Designing a minibinder for a cyanobacterial putative restriction endonuclease domain-containing protein

Target sequence: MFVEIKSAFDQLPRLQEKVQQAIALGVKVGLLIDPDEQTVTIYRPDSAATTLRDRDVLTVPDLLPGWELPISHLWSPMF

Starting binder sequence: SKAEELKAAAKVYLFLAEQLAKYIGVEEFPEELKKIAKEISESSDEEKLEKYLKILEKYLKKVIEEITESNSQ

Every structure and binding outcome here is predicted by computation; none has been measured.

Round 1. Q: Do tyrosine in place of the binder's Leu6, phenylalanine in place of Leu14 and glutamate in place of Ile40 improve binding? A: They are a predicted liability, so the starting design remains the template, the best design so far. In helix 1, Tyr6 keeps the target's Phe9 but loses its Ala8. Phe14 settles against the target's Met78, while Glu40 in helix 2 leaves it, perhaps because a charge suits methionine poorly.

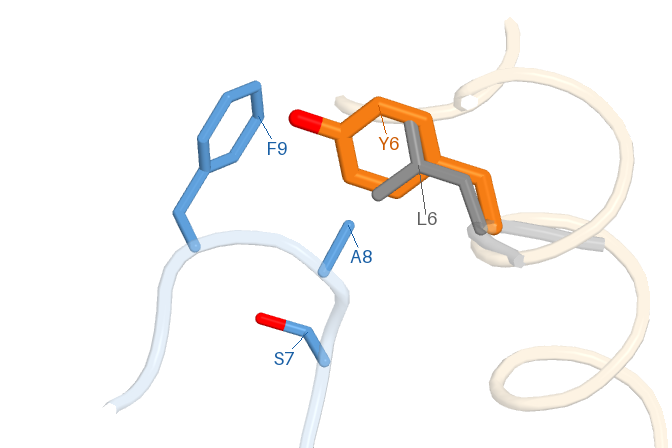
Tyrosine in place of Leu6 near the target's Ser7, Ala8 and Phe9, with the old side chain gray, the new one orange and target residues blue. Here and below, any dashes link polar atoms that lie close in one sampled model; the description keeps to bonds found in a majority of the models.

Round 2. Q: How do isoleucine in place of Glu5 and tryptophan in place of Tyr13 rate? A: Very harmful, by prediction. These helix 1 positions still touch the target's Ala8 and Ile5, respectively, but the binder's Leu6, Ala9 and Lys11 all lose contacts. The new shapes may disturb how the helix sits.

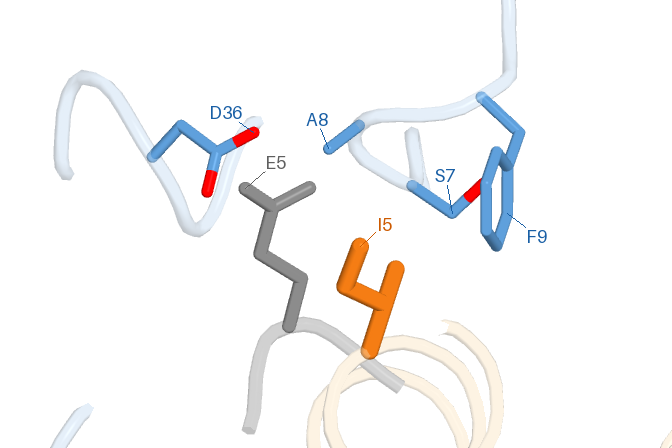
Isoleucine in place of Glu5, with the target's Ala8 and Asp36.

Round 3. Q: Would leucine in place of Lys11, isoleucine in place of Leu14 and methionine in place of Tyr23 outcompete the template? A: No, this variant is predicted to lose badly. It has no reliably modelled position on the target, so the cause is uncertain. In the template's helix 1, Lys11 hydrogen-bonds to the target backbone at Ser76 and Pro77, and Tyr23 at Pro65. Neither replacement side chain can make such bonds.

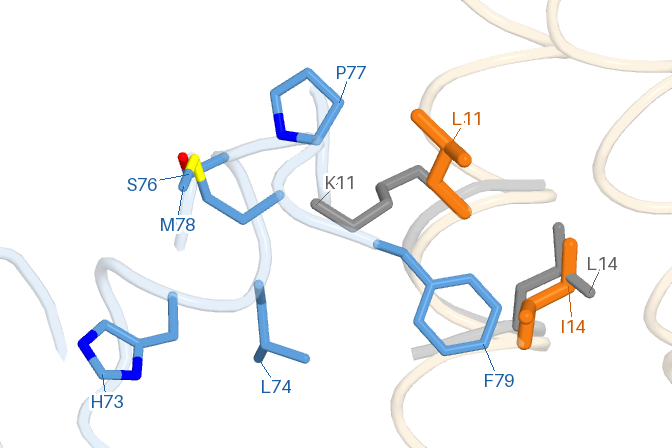
Leucine in place of Lys11 and isoleucine in place of Leu14, near the target's Ser76, Pro77 and Met78.

Round 4. Q: Do phenylalanine in place of Glu5 and valine in place of Leu14 help or hinder? A: They hinder predicted binding. Phe5 moves from the target's Ala8 to its Lys6 and Ser7, while Val14 only grazes its Phe79. The binder's Leu6 loses the target's Ala8 and Phe9, which may outweigh new packing elsewhere.

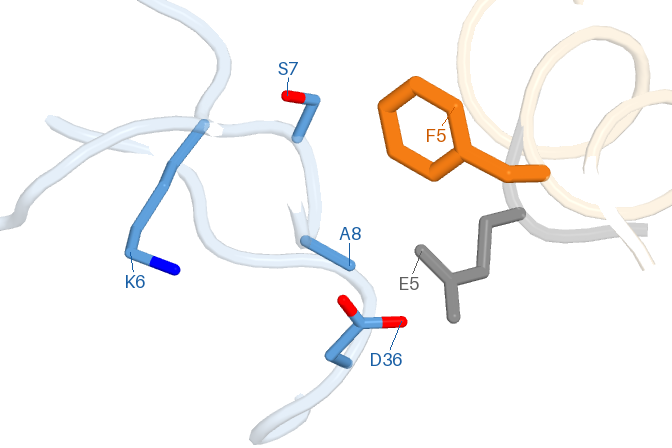
Phenylalanine in place of Glu5, with the target's Lys6, Ser7 and Ala8.

Round 5. Q: How do threonine in place of Lys2 and lysine in place of Glu66 rate? A: Beneficial, the prediction says, and both enter the template. At the start of helix 1, Thr2 rests on the target's Phe9, whereas lysine met its Ala8. Position 66 in helix 3 makes no lasting contact either way. The shorter threonine may fit better, but neither change is tested alone.

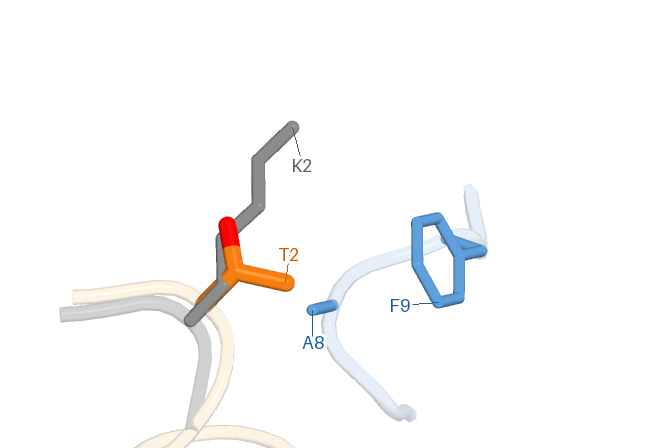
Threonine in place of Lys2, with the target's Ala8 and Phe9.

Round 6. Q: Would arginine in place of both Glu5 and Ala8 outcompete the template? A: Plausibly not; the predictions are evenly matched, and the template stays. Both helix 1 arginines form salt bridges with the target's Asp36, which previously faced the like-charged Glu5. However, Arg5 lies near the target's positive Lys6, possibly trading one repulsion for another.

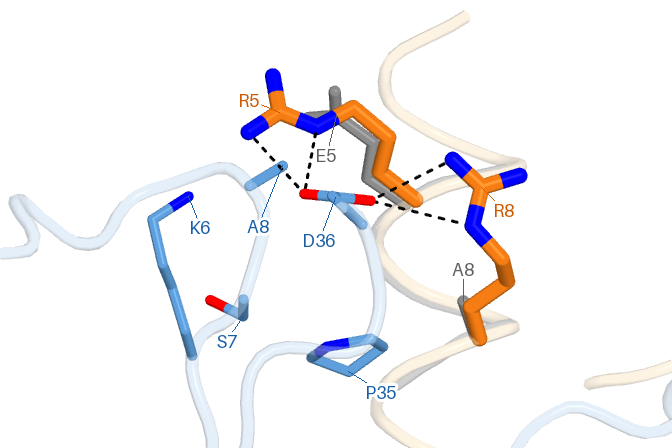
Arginine in place of Glu5 and Ala8, with the target's Lys6 and Asp36.

Round 7. Q: Are valine in place of Phe15, arginine in place of Glu18 and glutamine in place of Glu50 an improvement or a liability? A: A predicted improvement, and all are carried forward. In helix 1, Val15 meets the target's Leu74, whereas phenylalanine lay against its Leu69 and His73. The binder's Gln19 gains packing and a backbone hydrogen bond with the target's Trp67, so the smaller valine may let the helix settle. Arg18 makes no lasting contact, and Gln50 in helix 3 keeps the target's Phe9. Individual credit is unresolved.

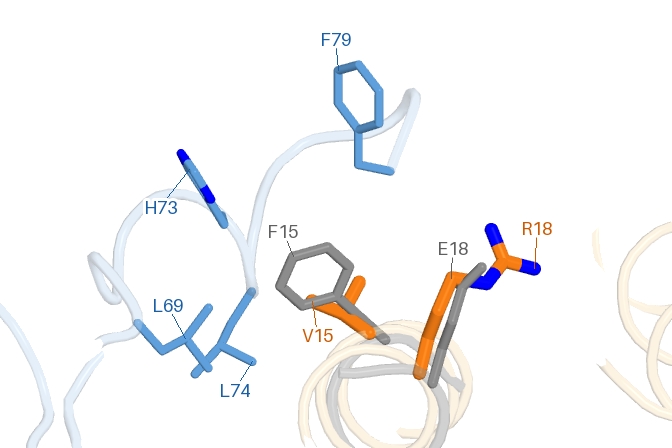
Valine in place of Phe15 and arginine in place of Glu18, with the target's Leu69, His73 and Leu74.

Round 8. Q: How do leucine in place of Val12 and isoleucine in place of Leu53 rate? A: The predicted harm is large. Like valine, Leu12 in helix 1 sits among the target's Ile5, Ile33, Pro35, Leu74 and Trp75, but the binder's Leu16 and Gln19 stop packing against its Trp67. Extra bulk in this hydrophobic pocket may prop the helix up. Ile53 in helix 3 loses a faint contact with the target's Ser7.

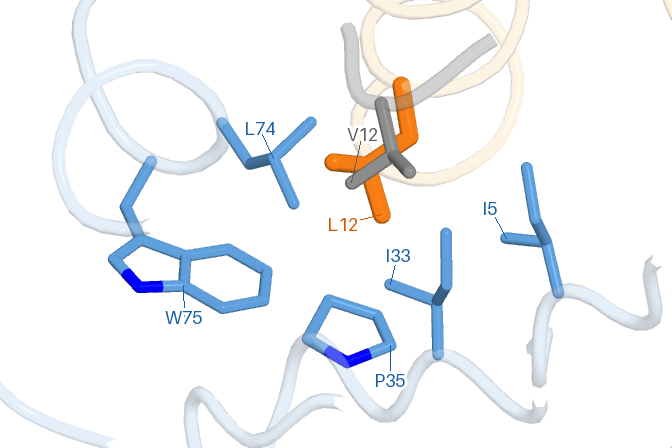
Leucine in place of Val12, among the target's Ile5, Ile33, Pro35, Leu74 and Trp75.

Round 9. Q: Would lysine in place of Tyr13 and phenylalanine in place of Leu16 outcompete the template? A: No, they are expected to lose. Lys13 still touches the target's Ile5, and Phe16 trades its Trp67 for Val3, Leu31, Ile33, Leu69 and Leu74. Yet the binder's Val12 loses the target's Ile33, suggesting that the ring crowds an existing fit.

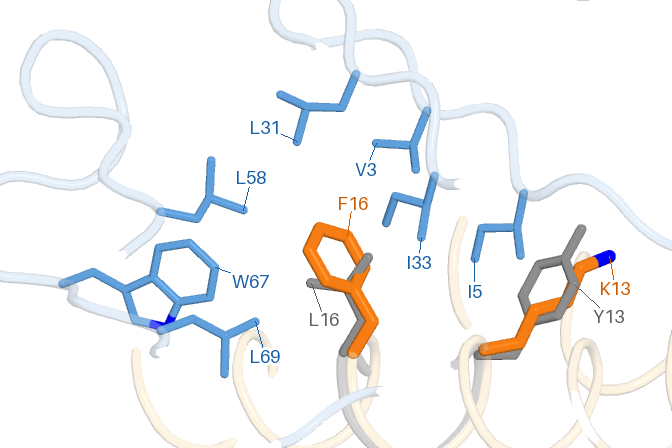
Phenylalanine in place of Leu16 and lysine in place of Tyr13, with the target's Ile5, Ile33 and Trp67.

Round 10. Q: Do phenylalanine in place of Ala8 and valine in place of Leu60 help or hinder? A: They greatly hinder predicted binding. The binder's Ala8 only brushed the target's Pro35; Phe8 reaches its Ile5, Ile33, Pro35 and Trp75, and the binder shifts. The ring may be competing for the pocket that holds the binder's Val12. Val60 in helix 3 loses light contact with the target's Val3 and Ile5.

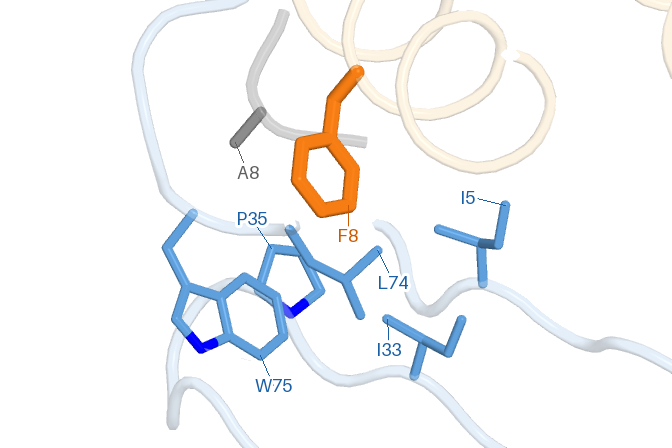
Phenylalanine in place of Ala8, with the target's Ile5, Ile33, Pro35 and Trp75.

Round 11. Q: How do glutamate in place of Tyr13, histidine in place of Leu53 and leucine in place of Ile67 rate? A: Harmful, by prediction. Glu13 keeps the target's Ile5 and Leu67 keeps its Leu64. His53 presses on the target's Ser7, while the binder's Gln50 loses Phe9. A charge beside the target's nonpolar Ile5 may be costly, though the contacts single out no cause.

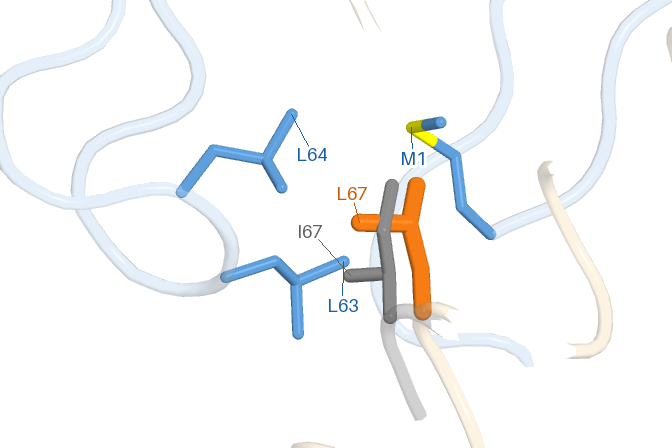
Leucine in place of Ile67, with the target's Met1, Leu63 and Leu64.

Round 12. Q: Would glycine in place of Ala9, arginine in place of Leu60 and leucine in place of Ile64 outcompete the template? A: No, they are predicted to fall far behind. Gly9 gives up packing on the target's Ser7 and may loosen helix 1. In helix 3, Arg60 only skims the target's Val3, and Leu64 loses isoleucine's firm contact with its Met1 and Val3.

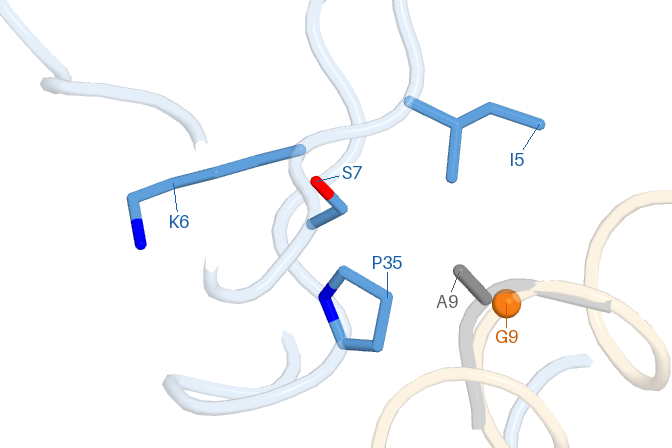
Glycine in place of Ala9, with the target's Ile5, Ser7 and Pro35.

Round 13. Q: Are tryptophan in place of Glu5 and phenylalanine in place of Tyr23 an improvement or a liability? A: A severe predicted liability. Trp5 lies against the target's Ala8 and Asp36. Phe23 keeps the target's Leu64 and Trp67 but, lacking a hydroxyl, loses the hydrogen bond to its Pro65 backbone. The binder's Gln19 also lets go of Trp67, so that hydroxyl may help anchor this end of helix 1.

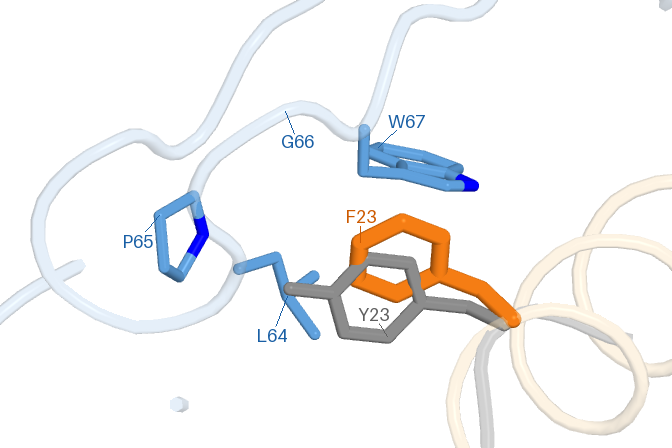
Phenylalanine in place of Tyr23, with the target's Leu64, Pro65 and Trp67.

Round 14. Q: How do arginine in place of Ala8 and glutamate in place of Thr68 rate? A: Beneficial, by prediction, and both join the template. Arg8 forms a salt bridge with the target's Asp36. In helix 3, where threonine made no lasting contact, Glu68 hydrogen-bonds to the target's Met1 backbone and lies against its Leu63. These longer polar side chains may secure separate edges of the site, though Arg8 brought no net gain alongside Arg5 in round 6.

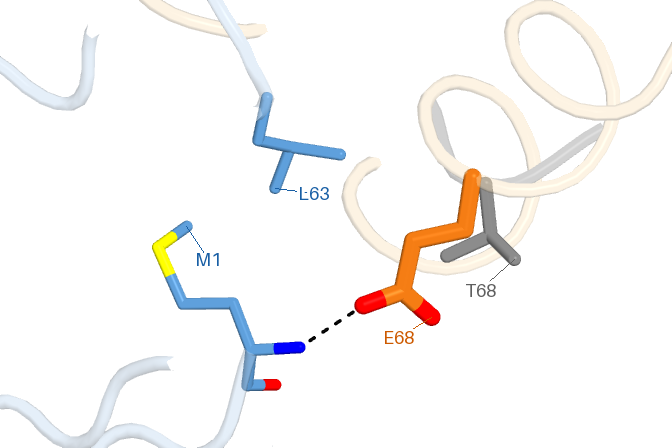
Glutamate in place of Thr68, with the target's Met1 and Leu63.

Round 15. Q: Would glycine in place of Arg8, histidine in place of Lys11 and tyrosine in place of Leu53 outcompete the template? A: No, a heavy loss is predicted. His11 keeps the hydrogen bond to the target's Ser76 backbone, and Tyr53 adds one to its Ile5 backbone. But Gly8 forfeits the salt bridge and may destabilize helix 1, while the binder's Lys11, Ile40 and Ser41 contacts with the target's Phe79 disappear.

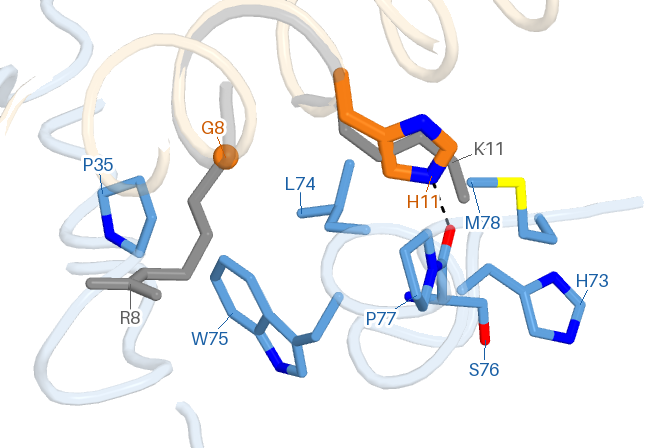
Histidine in place of Lys11 and glycine in place of Arg8, with the target's Pro35, Trp75 and Ser76.

Round 16. Q: Do arginine in place of Glu5, valine in place of Ile67 and alanine in place of Asn71 help or hinder? A: Neither; predicted binding is about level, and the template stays. Arg5 again pairs with the target's Asp36 near its Lys6. In helix 3, Val67 keeps the target's Leu63 and Leu64, while Ala71 drops a hydrogen bond to its Leu63 backbone. Gains and losses may cancel.

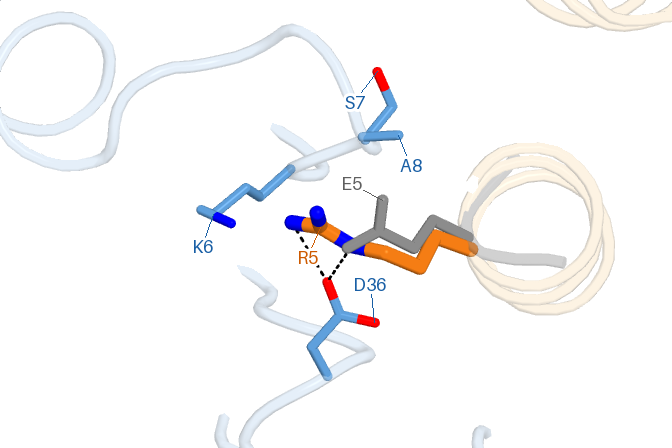
Arginine in place of Glu5, with the target's Lys6, Ala8 and Asp36.

Round 17. Q: How do arginine in place of Glu5, alanine in place of Gln19 and methionine in place of Leu20 rate? A: Neutral, by prediction, so none is kept. Arg5 has the same mix of attraction and repulsion. Ala19 retains the bond to the target's Trp67, which uses the binder's backbone, and adds packing on its Leu69. Met20 reaches the target's Met1 as the binder's Ile64 loses it.

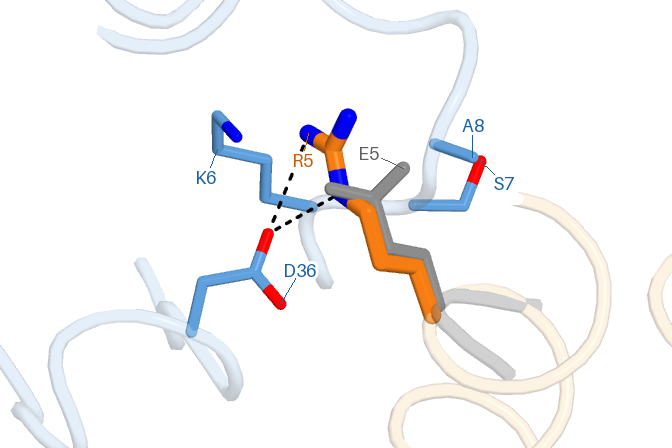
Arginine in place of Glu5, near the target's Lys6, Ser7 and Asp36.

Round 18. Q: Would just arginine in place of Glu5 and alanine in place of Gln19 outcompete the template? A: Plausibly not; they are predicted to tie, and the template stands. Both changes behave much as before, and the binder's Leu20 also reaches the target's Met1. Comparison with round 17 suggests that leucine and methionine serve about equally at position 20.

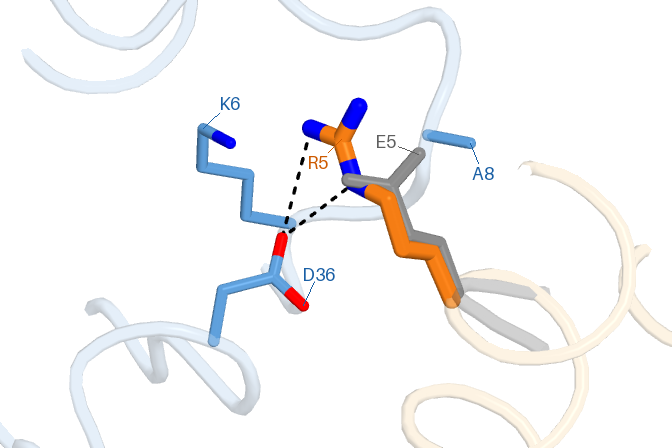
Arginine in place of Glu5, beside the target's Lys6, Ala8 and Asp36.

Round 19. Q: Are tyrosine in place of Leu6, isoleucine in place of Val12 and tryptophan in place of Glu68 an improvement or a liability? A: A large predicted liability. Tyr6 loses the target's Ala8 and Phe9, and Trp68 abandons its Met1 and Leu63 for Lys28. Ile12 keeps valine's pocket partners but may overfill the space, as leucine may have done.

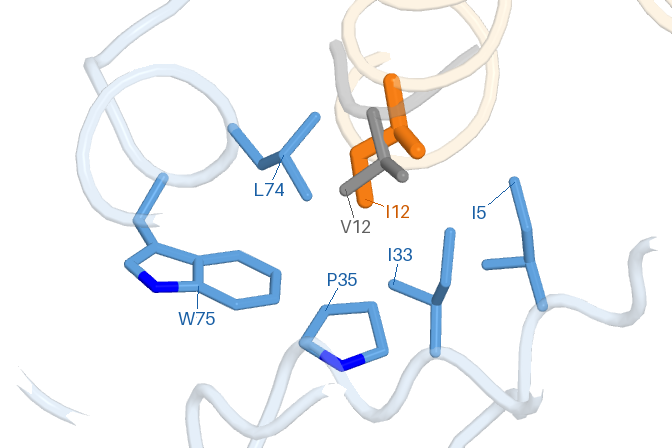
Isoleucine in place of Val12, among the target's Ile5, Ile33, Pro35, Leu74 and Trp75.

The best design comes from round 14 and carries Thr2, Arg8, Val15, Arg18, Gln50, Lys66 and Glu68. Its interface is confidently modelled, and its predicted binding is far better than the starting design's.

Final binder sequence: STAEELKRAAKVYLVLARQLAKYIGVEEFPEELKKIAKEISESSDEEKLQKYLKILEKYLKKVIEKIEESNSQ

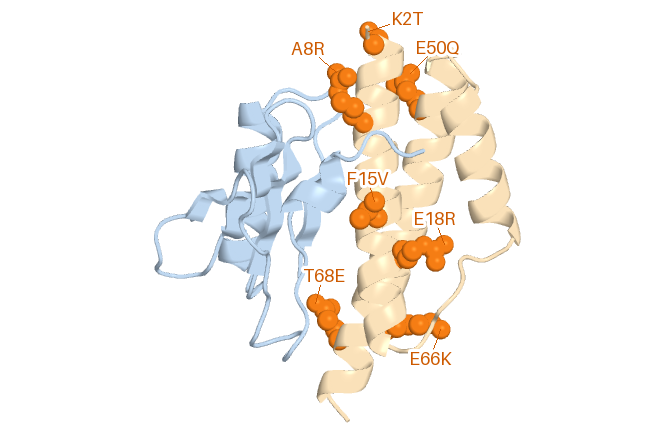
The final complex, with the target pale blue, the binder pale orange and side chains that differ from the start as orange spheres.

For this target, the predictions favor a close hydrophobic fit along helix 1: Val12 in the target's pocket around Ile33 and Trp75, Val15 against its Leu74, Leu16 against its Trp67, and Leu6 and Ala9 along its Ser7 to Phe9 loop. Aromatic Tyr13 covers the target's Ile5, while nonpolar Leu60, Ile64 and Ile67 in helix 3 meet its Met1, Val3, Leu63 and Leu64. At the edges, they favor polar side chains that reach a partner: Arg8 to the target's Asp36, and Lys11, Tyr23 and Glu68 to its backbone at Ser76, Pro65 and Met1.

Because changes come in groups, the cautions are inferences. The predictions disfavor enlarging the binder's Val12, putting rings at positions 5, 6, 8 or 16, placing charges at 13 or 60, introducing glycine into helix 1 and removing the Tyr23 hydroxyl.